# Side-chain swaps in a minibinder against a RelE/StbE family toxin

The target is a bacterial mRNA interferase toxin of the RelE/StbE family, part of a type II toxin-antitoxin system, and the binder is an 86-residue helical minibinder. All structures and binding changes described here are computed predictions, not laboratory observations.

Target sequence: MKKTIRIIPHKNFTKQLSKQSPKVRTKAQERLHIFMQDPFNRTLNNHALTGKWDGHRSINISGDIRAIYKHSDNNIAIFIAIGSHSSLYR

Starting design: SASEAIRRIRDEVAEEHAGEEDDDLSDEEYARLWAEAERILDELVEEKGWDETDAWLALLMLVLAIGGRPGEAYEELLRRLRALLR

Predicted starting complex, target first:
């Protein structure tokens, strides 16, 4: 029996992603697809965050673009923000 | 396929609402719309035999493509998704 991770995009995530270049948006689609199948796939560099984003995790999208998410329930991930390292830590 | 049908809806809704200003949906309104989209998608998966993973990804990409648009765009999206249940 195959379980996939459901993604719930927070309103802020959708707004931030809509402002990214077409290239970044295409890459985000690819990375989220990988995430749904295996959130700890090595290409995602999934890791816990501290400080401002304590309790959240990061995955790599493209270059220095990261997507920030948190667990809601078993098999549910809420994606909160996306952007460059500098924009996410301002 | 699921992704083809949903992609068509994405393009149509995005074009209809192109250039519109961001309509500040509340977090509650946004969550309610997303939950309704999920319910419709569950029915489509069962009715059409769509692959569940492909359907969820396509829905996610659809919502992300119209992100920052007025709530009317989200409501139109739901209406078109529901129309696929015929």
């Amino acid at each position: 029996m195959k379980k996939t991770i459901r993604i719930i995009p927070h309103k802020n995530f959708t707004k931030q992603l809509s402002k990214q270049s077409p290239k970044v948006r295409t890459k985000a689609q690819e990375r989220l697809h990988i995430f749904m199948q295996d959130p700890f796939n090595r290409t995602l560099n999934n890791h816990a965050l501290t400080g401002k984003w304590d309790g959240h995790r990061s995955i790599n999208i493209s270059g220095d673009i990261r997507a920030i998410y948190k667990h809601s329930d078993n098999n549910i991930a809420i994606f909160i923000a996306i952007g460059s390292h500098s924009s996410l830590y301002r | 396929s699921a992704s083809e049908a949903i992609r068509r809806i994405r393009d149509e809704v995005a074009e209809e609402h192109a250039g519109e200003e961001d309509d500040d949906l509340s977090d509650e309104e946004y969550a309610r719309l997303w939950a309704e989209a999920e319910r419709i998608l569950d029915e489509l998966v069962e009715e059409k035999g769509w692959d569940e993973t492909d359907a969820w990804l396509a829905l996610l990409m659809l919502v992300l493509a119209i992100g920052g648009r007025p709530g009317e765009a989200y409501e139109e999206l739901l209406r078109r998704l529901r129309a696929l249940l015929r």

The starting design rests its third helix against a largely nonpolar stretch of the target. Binder L57 lies on target H33 and M36, L60 on I7, P9 and L32, M61 on Q29, and L64 on F13, T14 and L17. From the binder's second helix, Y30 and W34 cover the target segment from I8 to K11. Acidic binder residues add salt bridges: D22 and D24 to target K15, D27 to K11, and E38 to R6.

Each candidate is built on the best design so far, called the parent, and is compared with it. Swaps always refer to binder positions.

Candidate 1. L60M with L64E leaves predicted binding about where it was. On helix 3, M60 keeps target I7 and P9 but loses L32. E64 gives up target F13 and T14, stays on L17 and forms a salt bridge with R25, while binder V63 picks up T14. The new charge pair may offset the lost nonpolar contact. Neither swap is kept.

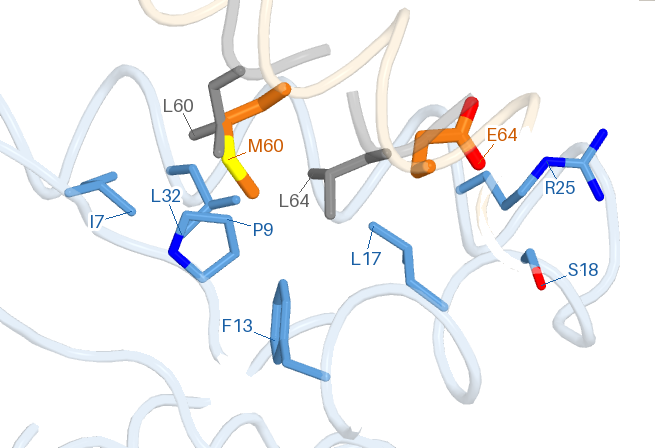
L60M and L64E near target I7, P9, F13, L17, R25 and L32, with old side chains in gray, new ones in orange and target residues in blue. Dashes in these pictures mark polar contacts in a single prediction; the text goes by what most predictions agree on, which may be fewer bonds.

Candidate 2. Once L60R is introduced, the binder is predicted to hold the target more loosely. Leucine sits among target I7, P9 and L32, whereas the arginine variant cannot be placed reliably. A long, charged side chain is probably a poor match for this nonpolar patch, and the parent stands.

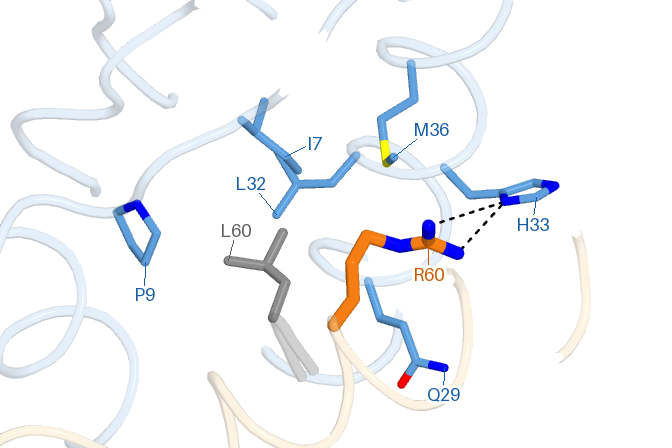
L60R with target I7, P9, Q29, L32, H33 and M36.

Candidate 3. Predicted affinity for the M61I variant stays about the same. Methionine and isoleucine both lean on target Q29 from helix 3, which suggests that this contact can accept either nonpolar shape. M61 is retained.

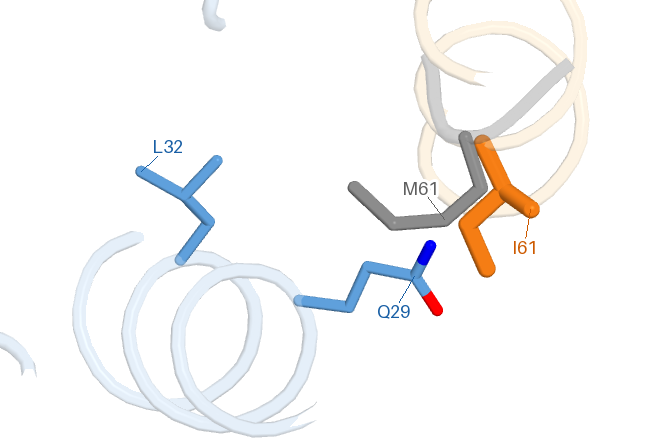
M61I beside target Q29 and L32.

Candidate 4. With Y30F, the binder is expected to bind more avidly. Removing the hydroxyl from this helix 2 residue costs a hydrogen bond to the backbone of target P9, but the ring now lies against P9 and T14 as well as H10 and K11. Elsewhere, binder D23 gains a salt bridge to target K15, and binder L60 loses target L32. A buried hydroxyl must shed water and satisfy a strict geometry, so a plain ring may settle here more easily. Y30F passes into the parent.

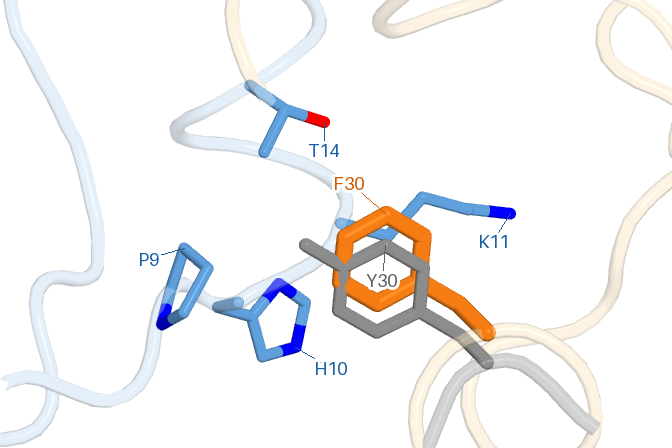
Y30F with target P9, H10, K11 and T14.

Candidate 5. The form carrying L60V and G67Y grips the target far less tightly in the model. In the parent, L60 touches target P9, and G67, in the loop after helix 3, makes a backbone hydrogen bond to target S18. The variant has no dependable bound arrangement from which to read new contacts. Valine may be too short or tyrosine too bulky, but their effects cannot be separated. Both are dropped.

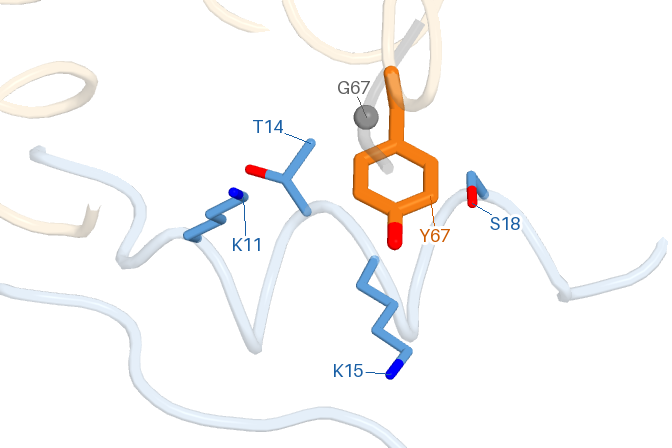
G67Y near target K11, T14, K15 and S18.

Candidate 6. The pairing of S26N and E38M is computed to be affinity-reducing. Binder loop position 26 only grazes target K11 with either side chain. On helix 2, methionine cannot replace the salt bridge from E38 to target R6 and hardly reaches that arginine. The bridge from binder D23 to target K15 also disappears. Lost charge pairing is a plausible cause, and the parent is unchanged.

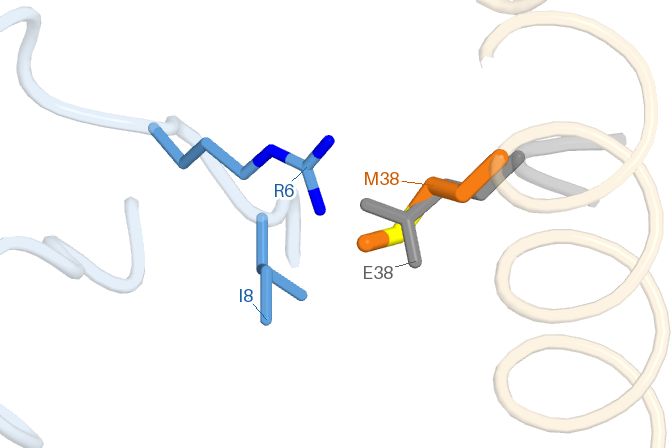
E38M beside target R6 and I8.

Candidate 7. For L64V, the predicted direction of binding is sharply upward. Leucine contacts target F13, T14 and L17, while valine contacts T14, L17 and S18, and binder M61 now reaches target R25. The shorter, branched side chain may let helix 3 seat more snugly against the target helix while keeping the contact nonpolar. L64V joins Y30F in the parent.

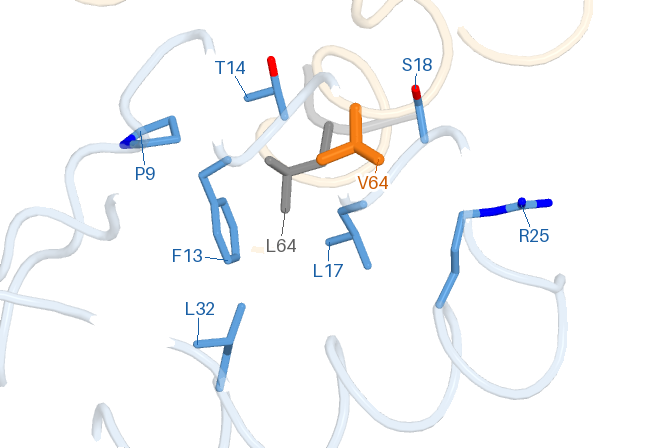
L64V among target F13, T14, L17, S18 and R25.

Candidate 8. Once S26D is in place, the binder is expected to bind much as before. An aspartate near target K11 could in principle form a salt bridge, but like serine it only brushes the lysine. The swap is not carried forward.

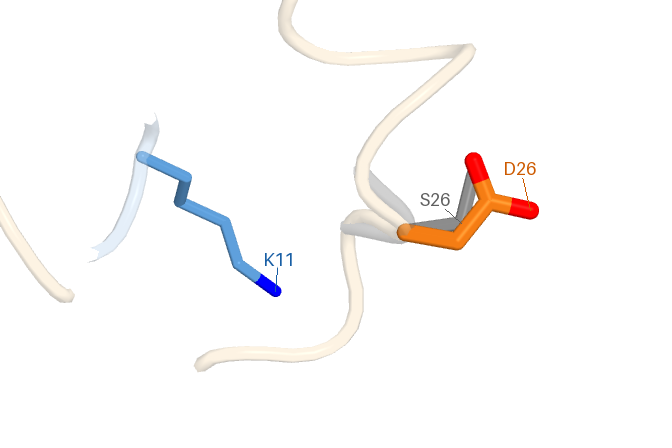
S26D beside target K11.

Candidate 9. Predicted affinity for the S26N variant is essentially unchanged. Asparagine also stays at the fringe of target K11, and the parent keeps serine. This points to E38M as the likely source of the loss in candidate 6, although the parent has since acquired V64.

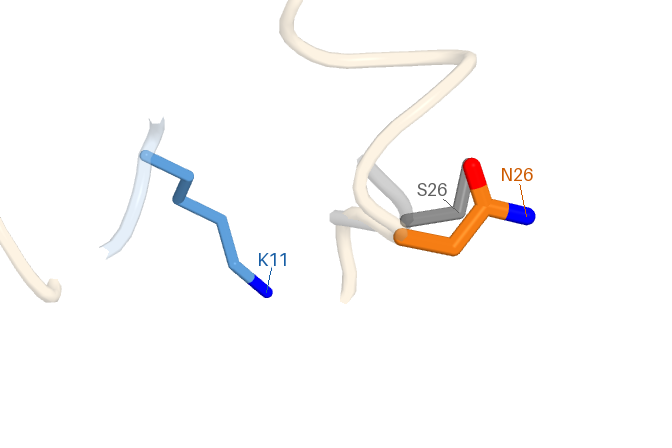
S26N beside target K11.

Candidate 10. With W56Q and G67A, the modelled binder binds more avidly. On helix 3, glutamine preserves the contact that tryptophan makes with target M36. Alanine trades the glycine's backbone hydrogen bond to target S18 for contact with T14. Binder D42 and E52 both gain salt bridges to target R6, and binder T53 meets target H33. Removing the large ring may let the acids approach R6, and the added methyl may fill a little space, but neither swap can be credited alone. Both enter the parent.

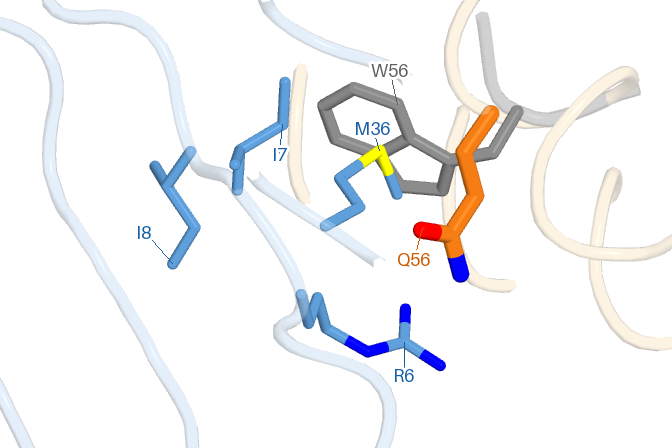
W56Q with target R6, I7, I8 and M36.

Candidate 11. The form with E38D and G68K is predicted to grip the target less tightly. Aspartate keeps the salt bridge to target R6 but, being one carbon shorter, no longer lies against its side chain. In the loop, lysine touches target K19, whereas glycine only skims K15. Binder D27 also loses a hydrogen bond to target H10. Reduced contact with R6 or a positive charge placed near target lysines could be responsible. Neither swap is kept.

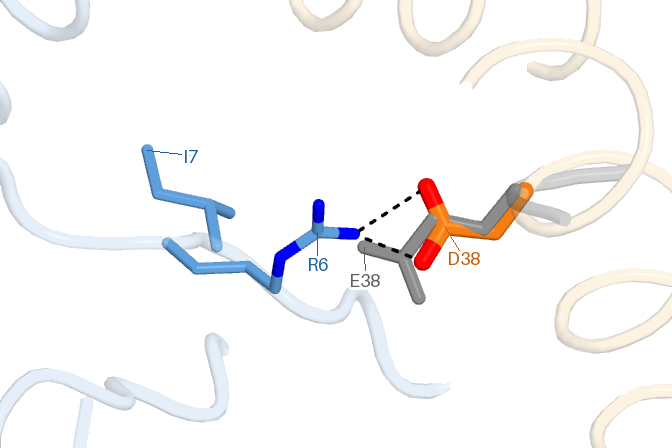
E38D beside target R6 and I7.

Candidate 12. G68E is affinity-reducing in the prediction. Glutamate comes close to target K15, S18 and K19 yet pairs with neither lysine, and hydrogen bonds from binder D27 to target H10 and from binder D54 to target H33 are lost. Since candidates with either charge here fare worse, the loop may depend on the backbone freedom of glycine. G68 stays.

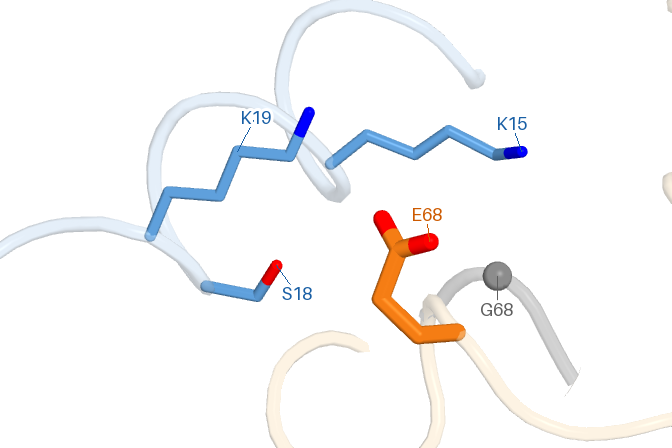
G68E near target K15, S18 and K19.

Candidate 13. For Q56N with V63F, predicted binding shows no clear movement either way. Asparagine stays on target M36 and adds a hydrogen bond to the backbone of I7, while phenylalanine makes less contact with target T14 than valine does. Binder D27 switches from target H10 to a salt bridge with K11, and binder W34 gains target I8, but binder E52 and D54 lose their links to R6 and H33. Gains and losses appear to cancel, and the parent stands.

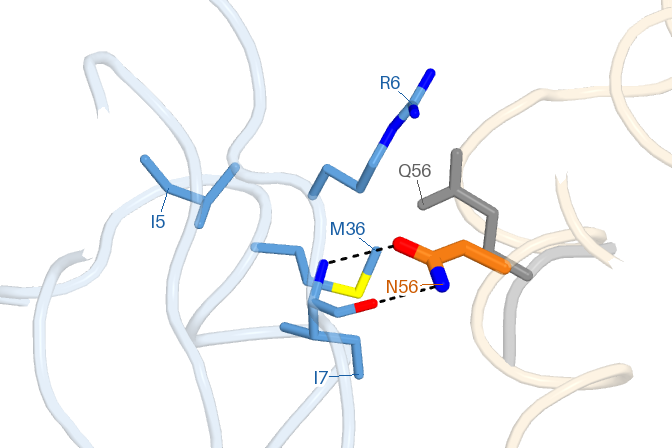
Q56N with target I5, R6, I7 and M36.

Candidate 14. Once L57A and G68D are made, the binder is computed to bind more loosely. L57 spans target Q29, L32, H33 and M36, whereas alanine scarcely reaches Q29 and M36. D68 finds no lasting partner, and several contacts elsewhere rearrange. Stripping away the leucine probably leaves a gap, though losing G68 may be enough by itself, as candidate 12 suggests. Both swaps are discarded.

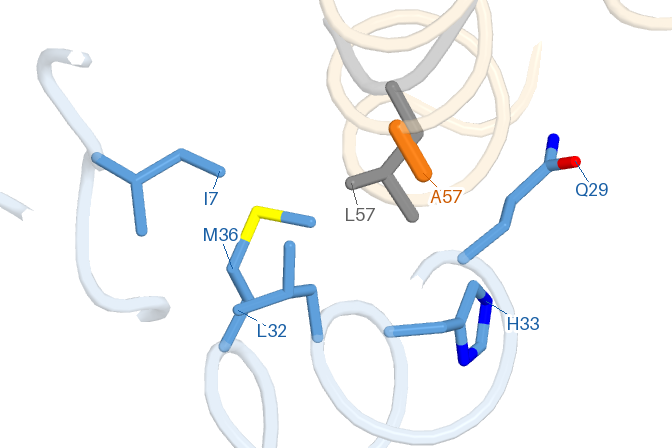
L57A with target I7, Q29, L32, H33 and M36.

Candidate 15. Predicted affinity for the V64L variant falls steeply. The restored leucine touches target T14 and L17 but not S18. Along helix 3, binder Q56 gains target R6, but D54 loses target H33, L60 loses F13 and M61 loses R25. This reversal of candidate 7 supports the inference that a compact residue here lets the whole helix sit well. V64 remains.

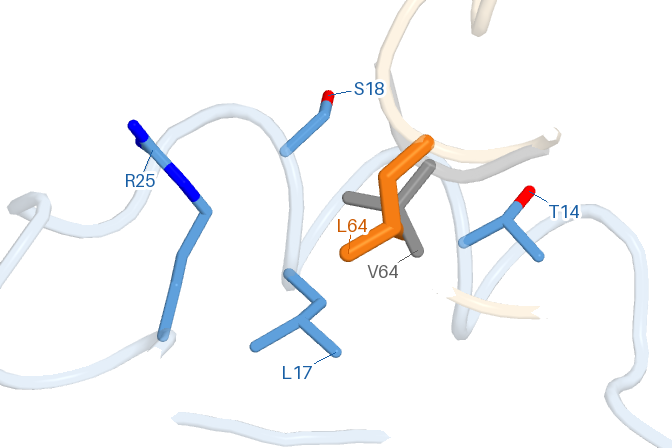
V64L among target T14, L17, S18 and R25.

Candidate 16. With L57Y and M61L, the binder is expected to bind far less avidly. Tyrosine hydrogen-bonds to target Q29 and touches H33 but abandons L32 and M36, while L61 keeps target Q29 and loses R25. The binder shifts on the target, and although L60 gains target L32, polar links to target R6, H10 and K11 break. The large ring may not fit where leucine does, but a contribution from M61L cannot be excluded. The parent is retained.

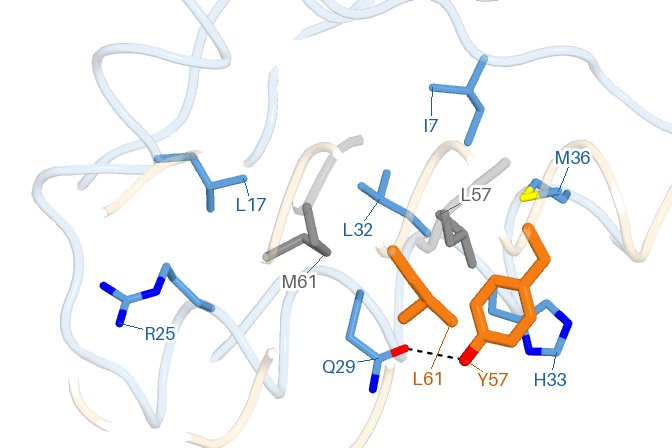
L57Y and M61L with target R25, Q29, L32, H33 and M36.

Candidate 17. The form bearing R7G and L62A is predicted to grip the target more tightly. Neither position 7 on helix 1 nor position 62 on helix 3 has a stable contact with the target, before or after, and binder D27 loses its hydrogen bond to target H10. The contacts do not explain this gain. Both swaps are carried forward.

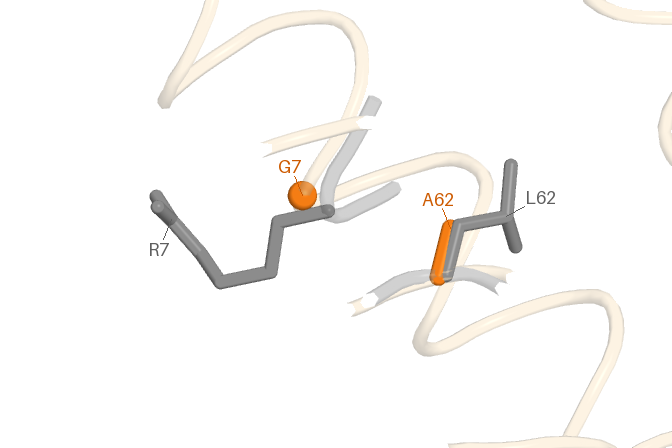
R7G and L62A, with no target residue near enough to be drawn.

Candidate 17 is the best design overall. It carries R7G, Y30F, W56Q, L62A, L64V and G67A, its interface is modelled with confidence, and its predicted binding is far better than that of the starting design.

Final design: SASEAIGRIRDEVAEEHAGEEDDDLSDEEFARLWAEAERILDELVEEKGWDETDAQLALLMAVVAIAGRPGEAYEELLRRLRALLR

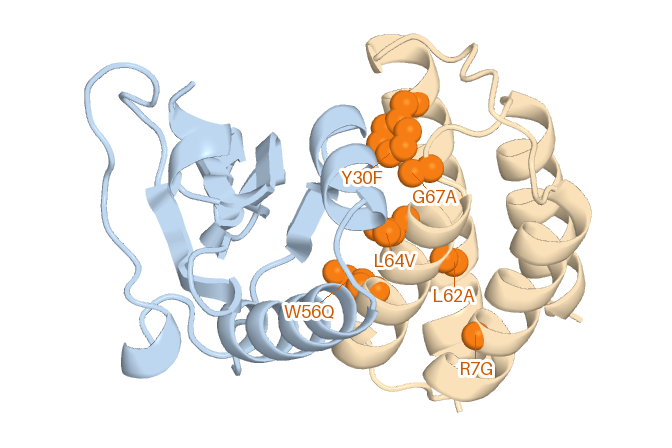
The whole final complex, with the target in pale blue, the binder in pale orange and the side chains that differ from the start as orange spheres.

Against this target, the predictions favor a helix of moderately sized nonpolar side chains. Binder position 57 suits leucine, which covers target Q29, L32, H33 and M36, and so does position 60, over target P9 and F13. Binder M61 lies on target R25 and Q29, with isoleucine tolerated in the starting design. The clearest preference is for valine over leucine at position 64, against target T14, L17 and S18. On helix 2, phenylalanine is favored over tyrosine at position 30, beside target P9.

Around this core, the predictions favor acids that reach their partners: binder E38, D42 and E52 at target R6, and binder D23 at target K11 and K15. Binder Q56 and A67 are favored as a pair, as are G7 and A62 away from the interface, while the swaps at position 26 matter little. The predictions argue against arginine at 60, leucine at 64 and a charged replacement for G68. With less certainty, because these swaps come paired with others, they also disfavor alanine or tyrosine at 57, valine at 60 together with tyrosine at 67, and shortening or neutralizing E38.